# Minibinder mutations against a DinB-like protein

The target was a DinB-like domain-containing protein from Micrococcaceae.

Target sequence: MNDQPSPDTKDWTVVLSETCTECGIDVRALNTTQIAELVRAATGHFTRVLAAPGAGDRPAPAVWSTHEYCAHVAEMYRVMHERLGLMLDHDAPEFANWDQDEAAIRGAYAHIHSAEVARSLEESAEGFAAALEALTDEQIPRLGTRSNGAVFSTATLAQYAWHDAAHHLHHDLGVARTAES

Starting binder sequence: MKKLTKEEIREYLQKMFANGMPVSSVEDVLEFIEESPDLRESYKNLSKEDREELKEEIKKYRF

The two are predicted to dock like this:
């Protein structure tokens, strides 16, 4: 059939208004400080699965490898960090849609070395988390609009970003959400 | 700013677990507390008995 993952056509902004039906996470309860804490806490778990044998192997032609998911999350954090900066520097800016499937092809995620992916993820996660932690109360309600019309505040942008990272970590990469007794 | 009781710290952690916090050990949870601006001072202000009780609850439960 095809040897590339199927494009994701779902409008994921739905997670800002309801619990995600696939991973069960409800980001609406989280503020920007809590999201920064979660982003930092998750980073070591991403790099652990990235270091595991077989992390560069797709489990099926239509399913990303661990490398590809981790490279995606690193770029997603960079994109969201850039958007956050625009929202702080400009009045309700419009930012371009980011197509994660095209980005994966353009960025050659399948070919990036694990050490480079790990470093990129550590850097992008810390950059985004620090930016969220630094937000003032006056900055929280600032808005931005994605080119397709979706409107975000800094708070909902953070929630959207965290859902993306957590969804992949738990649902796609299988990392447990609770301690094993 | 806000001082949390032991019960409120437990509720905060349960919220984080439900909302995607990854955990592989009790040490992960203790590190999260120490790094949290919302939790670290309240945790440090708990009695020694309350801190030990909370640690034992974390060990016993899958969140």
């Amino acid at each position: 059939m095809n040897d590339q993952p199927s494009p994701d056509t779902k409008d994921w902004t739905v997670v800002l208004s309801e619990t995600c039906t696939e991973c069960g996470i409800d980001v609406r309860a989280l503020n920007t400080t809590q999201i920064a804490e979660l982003v930092r806490a998750a980073t070591g778990h991403f790099t652990r699965v990235l270091a595991a044998p077989g992390a560069g192997d797709r489990p099926a032609p239509a399913v990303w490898s661990t490398h590809e998911y981790c490279a995606h999350v690193a770029e997603m954090y960079r994109v969201m960090h850039e958007r956050l900066g625009l929202m702080l520097d400009h009045d309700a800016p419009e930012f371009a849609n980011w197509d994660q499937d095209e980005a994966a092809i353009r960025g050659a995620y399948a070919h990036i070395h694990s050490a480079e992916v790990a470093r990129s993820l550590e850097e992008s996660a810390e950059g985004f988390a620090a930016a969220l932690e630094a937000l003032t109360d006056e900055q929280i309600p600032r808005l931005g609009t994605r080119s397709n019309g979706a409107v975000f505040s800094t708070a909902t942008l953070a929630q959207y970003a965290w859902h993306d990272a957590a969804h992949h970590l738990h649902h796609d990469l299988g990392v447990a959400r609770t301690a094993e007794s | 700013m806000k001082k949390l009781t032991k019960e409120e710290i437990r509720e905060y952690l349960q919220k984080m677990f439900a909302n995607g916090m990854p955990v592989s050990s009790v040490e992960d949870v203790l590190e999260f507390i120490e790094e949290s601006p919302d939790l670290r001072e309240s945790y440090k202000n708990l009695s020694k008995e309350d801190r030990e009780e909370l640690k034992e609850e974390i060990k016993k439960y899958r969140f």

All structures and effects on binding were computed, and none was measured in an experiment.

## Trial 1: p.Met16Leu and p.Met21Tyr

Together, p.Met16Leu and p.Met21Tyr scored far below the starting design. Met16, in binder helix 1, had rested against target Leu30, Gln34 and Leu38, and Met21, in the following loop, also met Leu38. The variant could not be placed reliably. Flexible methionines may fit this surface better than branched or aromatic side chains, though neither mutation was tested alone.

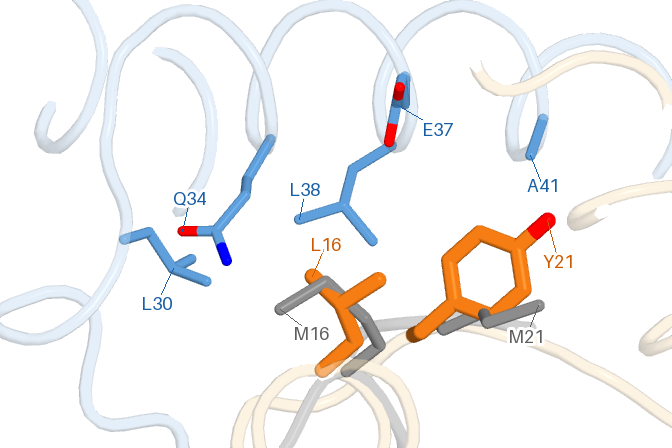
Binder p.Met16Leu and p.Met21Tyr near target Leu30, Gln34 and Leu38, with old side chains gray, new ones orange and target residues blue. Only one of the repeated predictions is pictured each time, with dashes for its possible hydrogen bonds; the description keeps to bonds found in a majority of the models.

## Trial 2: p.Pro22Phe

Predicted affinity decreased with p.Pro22Phe. The binder's loop proline had touched target Ala42, His45 and Leu169. Phenylalanine left Ala42 and reached a wider patch, including target Trp162, Ala166 and His170, but binder Gly20 lost its backbone hydrogen bond to His170. Proline's restraint on the loop may have mattered more than added surface.

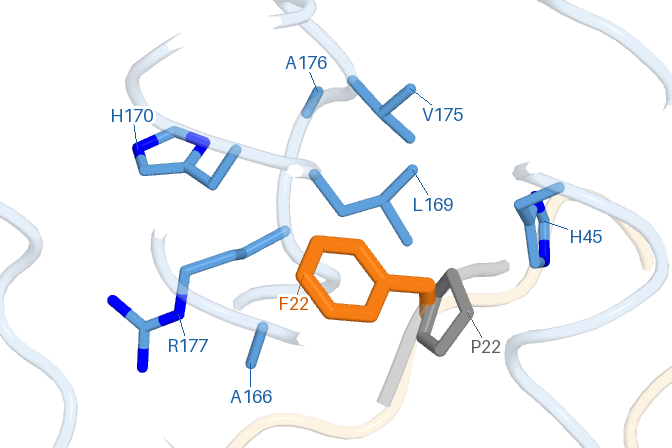
Binder p.Pro22Phe among target His45, Ala166, Leu169 and His170.

## Trial 3: p.Val23Phe

The p.Val23Phe variant underperformed the starting design in silico. Valine, in the same binder loop, had leaned on target Thr178; with phenylalanine, the binding arrangement became uncertain. The ring was perhaps too bulky there.

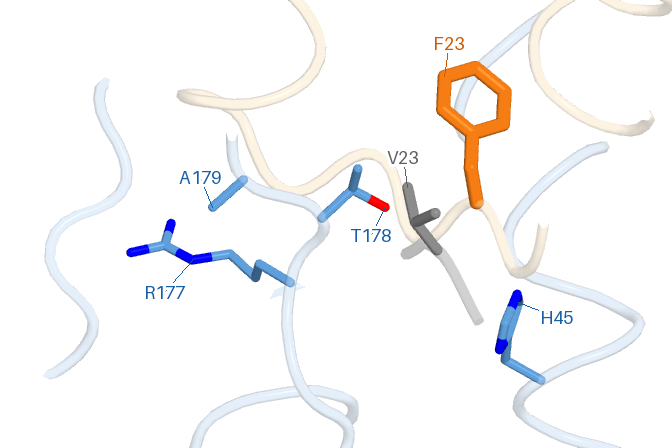
Binder p.Val23Phe beside target His45, Arg177 and Thr178.

## Trial 4: p.Phe32Lys

The mutation p.Phe32Lys was predicted to diminish binding sharply. Phe32, in binder helix 2, had covered target Glu37 and Ala41, and no dependable complex emerged with lysine. Any attraction to the glutamate apparently could not replace the ring's broad nonpolar surface.

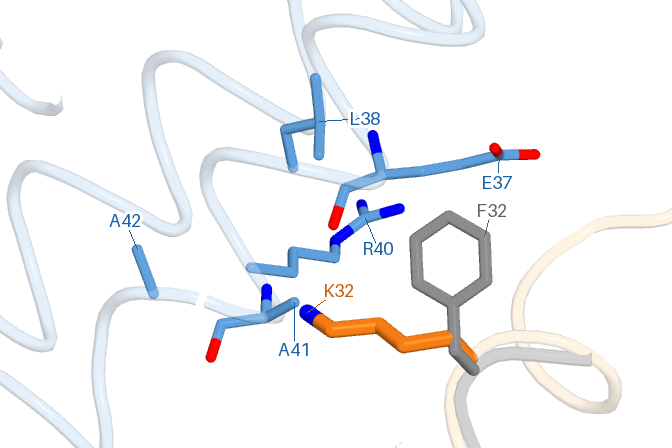
Binder p.Phe32Lys, overlaid on the earlier pose, near target Glu37, Leu38 and Ala41.

## Trial 5: p.Lys15Leu and p.Asp38Gly

The pair p.Lys15Leu and p.Asp38Gly scored below the starting design. Lys15, in binder helix 1, had hydrogen-bonded to target Gln34 and the Ala29 backbone, whereas leucine only grazed them. Glycine removed a negative binder loop charge near target Glu37. Binder Asn19 and Val23 gained hydrogen bonds, while Met16 lost contact with target Leu30. Losing lysine's bonds may have outweighed the gains, but the mutations were not separated.

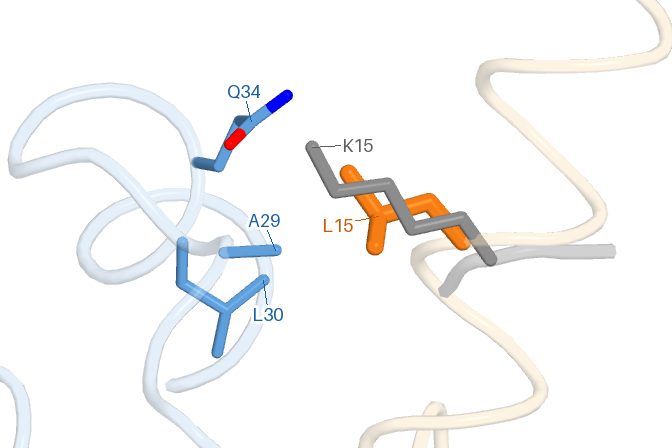
Binder p.Lys15Leu beside target Ala29, Leu30 and Gln34.

## Trial 6: p.Met16Tyr and p.Pro22Ser

With p.Met16Tyr and p.Pro22Ser, predicted affinity decreased steeply. The original binder residues had occupied nonpolar patches around target Leu38 and Leu169, respectively, and the variant found no convincing placement. Tyrosine's bulk, serine's polarity or a loosened loop could each have contributed.

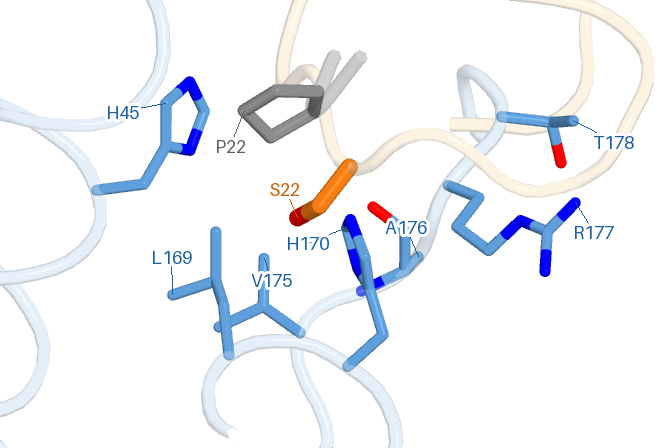
Binder p.Pro22Ser, superposed on the earlier pose, near target His45, Leu169 and His170.

## Trial 7: p.Gly20Tyr and p.Ser36Asn

The variant carrying p.Gly20Tyr and p.Ser36Asn greatly underperformed in silico. Both binder loop residues had made hydrogen bonds, Gly20 through its backbone to target His170 and Ser36 to target Glu37. The new interface was unresolved. The loop may need glycine's backbone freedom, although the longer asparagine could also have interfered.

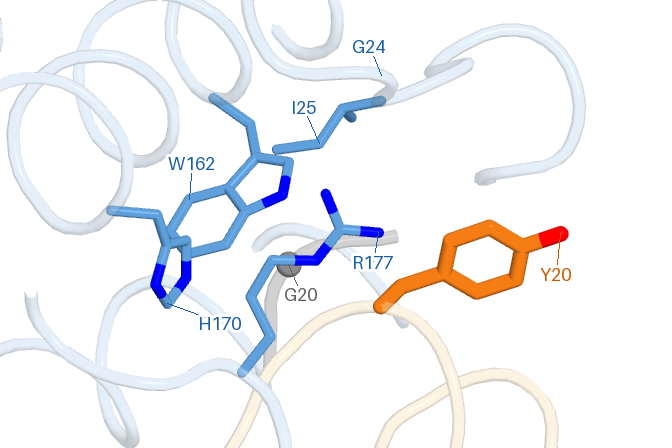
Binder p.Gly20Tyr, overlaid on the earlier pose, near target Trp162, His170 and Arg177.

## Trial 8: p.Asp28Ala and p.Ser36Lys

Combining p.Asp28Ala with p.Ser36Lys was predicted to diminish binding severely. Asp28, in binder helix 2, had only brushed target His45, while binder Ser36 had bonded to target Glu37. Although lysine offered a complementary charge, no reliable complex appeared, hinting that serine's small size mattered.

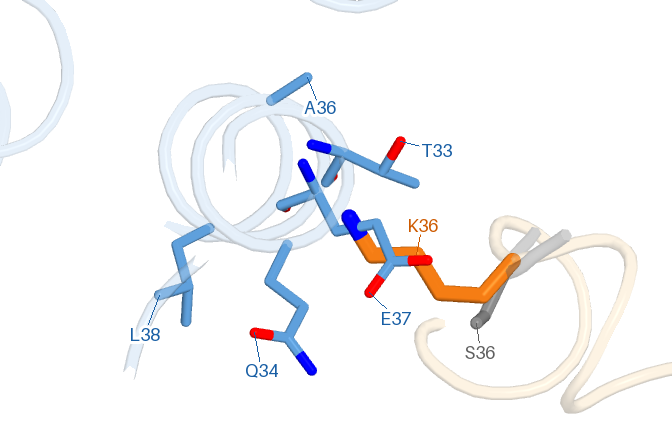
Binder p.Ser36Lys, superposed on the earlier pose, near target Thr33, Gln34 and Glu37.

## Trial 9: p.Arg62Lys

The p.Arg62Lys variant scored below the starting design. Arg62, in binder helix 4, had made only marginal contact with target Thr178. Lysine kept the charge, yet the binder's placement became uncertain. The contacts did not explain this result.

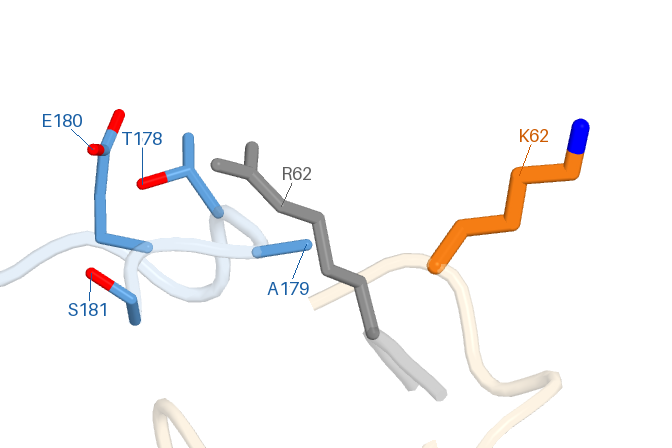
Binder p.Arg62Lys beside target Thr178, Ala179, Glu180 and Ser181.

## Trial 10: p.Phe17Met and p.Glu35Gly

Together, p.Phe17Met and p.Glu35Gly outperformed the starting design in silico, and both entered the running best. In binder helix 1, Phe17 had skimmed target Arg177, whereas methionine settled against Thr178. Position 35, in binder helix 2, had no persistent target contact before or after. Binder Phe32 also gained contact with target Leu38. Closer packing plausibly helped, but neither mutation could be credited alone.

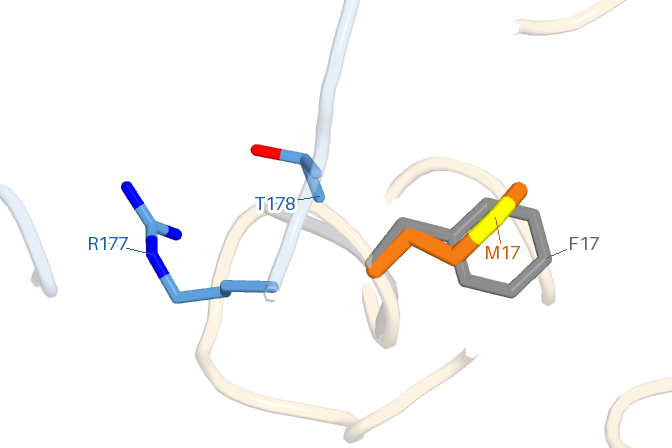
Binder p.Phe17Met beside target Arg177 and Thr178.

## Trial 11: p.Phe32Gln

Predicted affinity decreased greatly from the running best with p.Phe32Gln. The binder's ring had spanned target Glu37, Leu38 and Ala41, and glutamine left no well-defined complex. As with lysine, a polar side chain seemed a poor cover for this largely nonpolar patch.

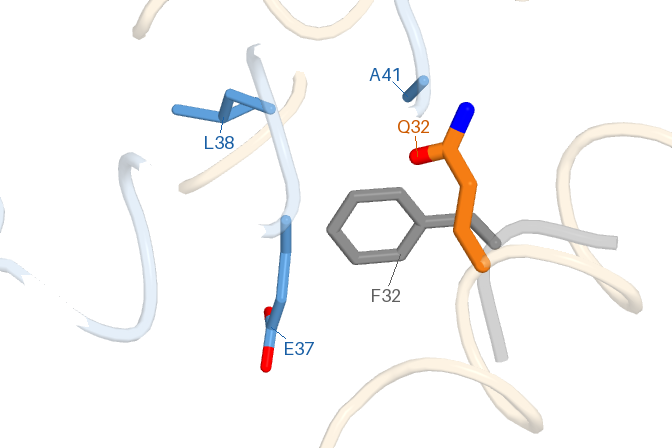
Binder p.Phe32Gln near target Glu37, Leu38 and Ala41.

## Trial 12: p.Ser36Tyr and p.Arg62Gln

The combination of p.Ser36Tyr and p.Arg62Gln scored far below the running best. In that design, binder Ser36 both touched and hydrogen-bonded to target Glu37, while binder Arg62 met target Ser181 and shared a backbone hydrogen bond with Ala179. The variant's contacts were uncertain. Crowding by tyrosine or disturbance near the target's tail could have been responsible.

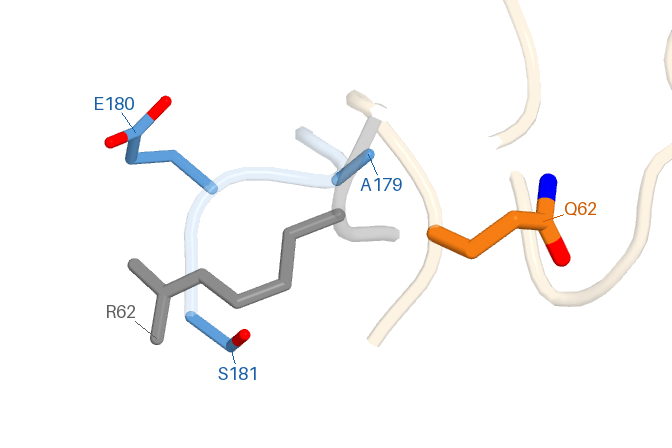
Binder p.Arg62Gln beside target Ala179, Glu180 and Ser181.

## Trial 13: p.Met21Asp

On its own, p.Met21Asp was predicted to diminish binding drastically. The binder's methionine had lain against target Leu38, and the aspartate variant could not be positioned with confidence. Burying a short, charged side chain beside leucine would probably cost hydration with little return.

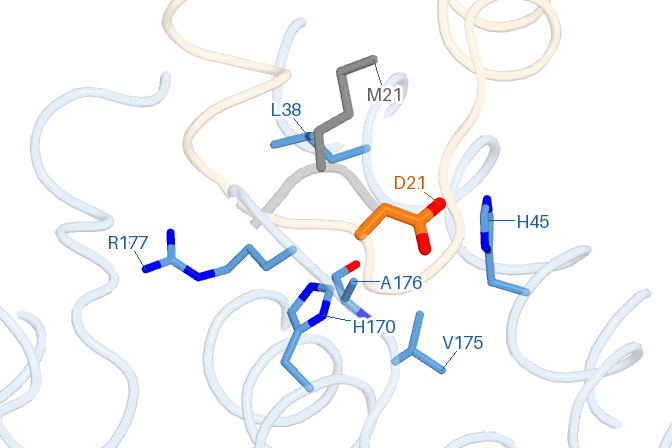
Binder p.Met21Asp, overlaid on the earlier pose, near target Leu38, His45 and His170.

## Trial 14: p.Asn19Trp and p.Gly20Asp

In silico, p.Asn19Trp with p.Gly20Asp underperformed the running best by a wide margin. Asn19, ending binder helix 1, had touched target Leu30, and the backbones of Asn19 and Gly20 had bonded to target Trp162 and His170, respectively. No trustworthy arrangement remained, suggesting that this turn had little tolerance for added bulk or charge.

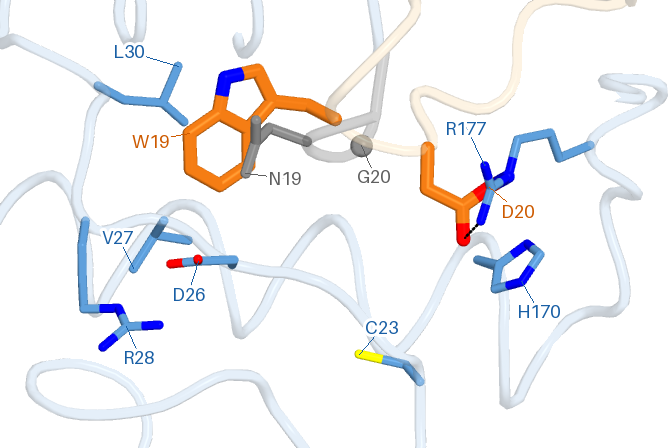
Binder p.Asn19Trp and p.Gly20Asp near target Asp26, Leu30 and His170.

## Trial 15: p.Ala18Lys

The mutation p.Ala18Lys was predicted to boost binding and joined the running best. Ala18, in binder helix 1, had made a backbone hydrogen bond to target Arg177; lysine only brushed target Gly24, Ile25 and Arg177. Binder Val23 gained a backbone-to-backbone hydrogen bond with target Ala176, while binder Pro22 lost a backbone bond to target His45. The benefit may therefore have come from a resettled loop more than from lysine's own contacts.

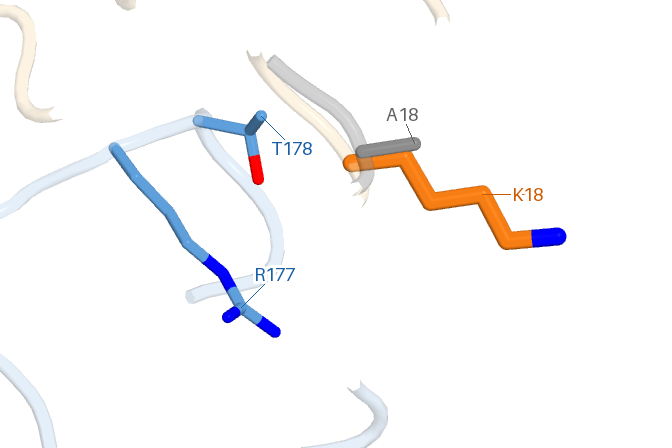
Binder p.Ala18Lys beside target Arg177 and Thr178.

## Trial 16: p.Asp28Asn and p.Phe32Arg

A large decrease in predicted affinity followed p.Asp28Asn and p.Phe32Arg. Binder Asp28 had scarcely reached target His45, whereas binder Phe32 had covered target Glu37, Leu38 and Ala41. The variant's placement was unreliable. Given the earlier single mutations at position 32, loss of the ring was the likelier cause.

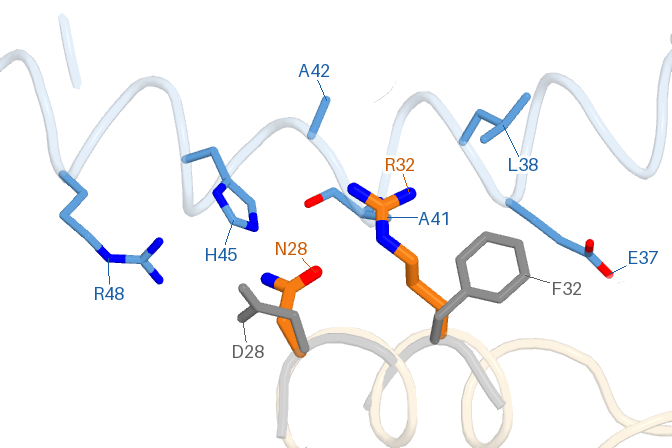
Binder p.Asp28Asn and p.Phe32Arg, superposed on the earlier pose, near target Glu37, Leu38, Ala41 and His45.

## Trial 17: p.Lys15His and p.Asn19Tyr

The variant with p.Lys15His and p.Asn19Tyr scored far below the running best. Histidine kept the hydrogen bond to target Ala29 but lost that to Gln34. Tyrosine lay across target Asp26, Ala29 and Leu30, giving up asparagine's bond to the Asp26 backbone. Binder Tyr12, Met16 and Val23 also lost contacts. These losses apparently outweighed a new salt bridge between binder Asp28 and target Arg48 and the restored bond from binder Pro22 to target His45.

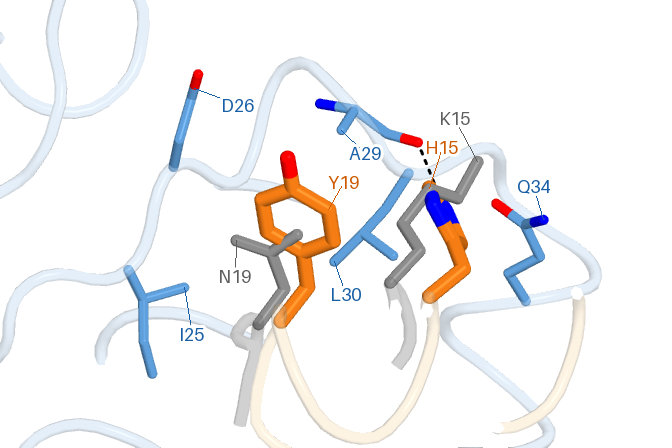
Binder p.Lys15His and p.Asn19Tyr near target Asp26, Ala29, Leu30 and Gln34.

## Trial 18: p.Met21Arg and p.Ser36Gln

Pairing p.Met21Arg with p.Ser36Gln was predicted to diminish binding substantially. Binder Met21 had met target Leu38, and binder Ser36 had bonded to target Glu37; the variant had no clear binding arrangement. Arginine, like aspartate, probably suited the leucine poorly, though glutamine may have shared the cost.

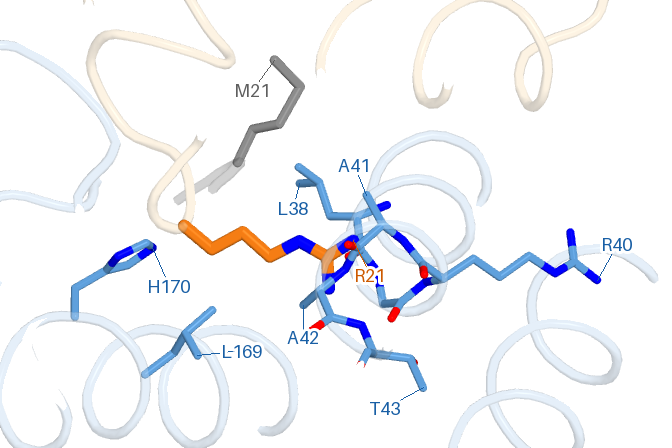
Binder p.Met21Arg, overlaid on the earlier pose, near target Leu38, Ala42 and Leu169.

## The final design and what the predictions favored

The overall best carried p.Phe17Met, p.Ala18Lys and p.Glu35Gly. It scored far above the starting design, with a confidently predicted interface.

Final binder sequence: MKKLTKEEIREYLQKMMKNGMPVSSVEDVLEFIEGSPDLRESYKNLSKEDREELKEEIKKYRF

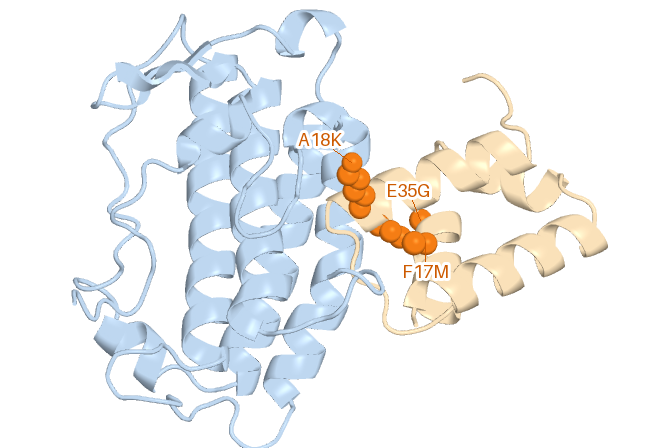
The final complex, with the target pale blue, the binder pale orange and side chains that differ from the start as orange spheres.

The predictions favored a nonpolar centre: binder Met16, Met21 and Phe32 around target Leu38, and a compact Pro22 against target Ala42, His45 and Leu169. Single mutations argued most strongly against negative charge at binder position 21 and polar or charged side chains at 32, and also against phenylalanine at 22 or 23.

Around that centre, they favored hydrogen bonds from binder Tyr12 and a small Ser36 to target Glu37, from binder Lys15 to target Ala29 and Gln34, and from binder Asn19 to target Asp26. The binder backbone at Asn19, Gly20 and Val23 engaged target Trp162, His170 and Ala176, respectively. Larger residues at binder positions 19, 20 and 36 were disfavored, though only tested in paired mutations, and both variants replacing binder Arg62 fell behind. The predicted gains came from mutations beside the main contact residues that left those residues in place.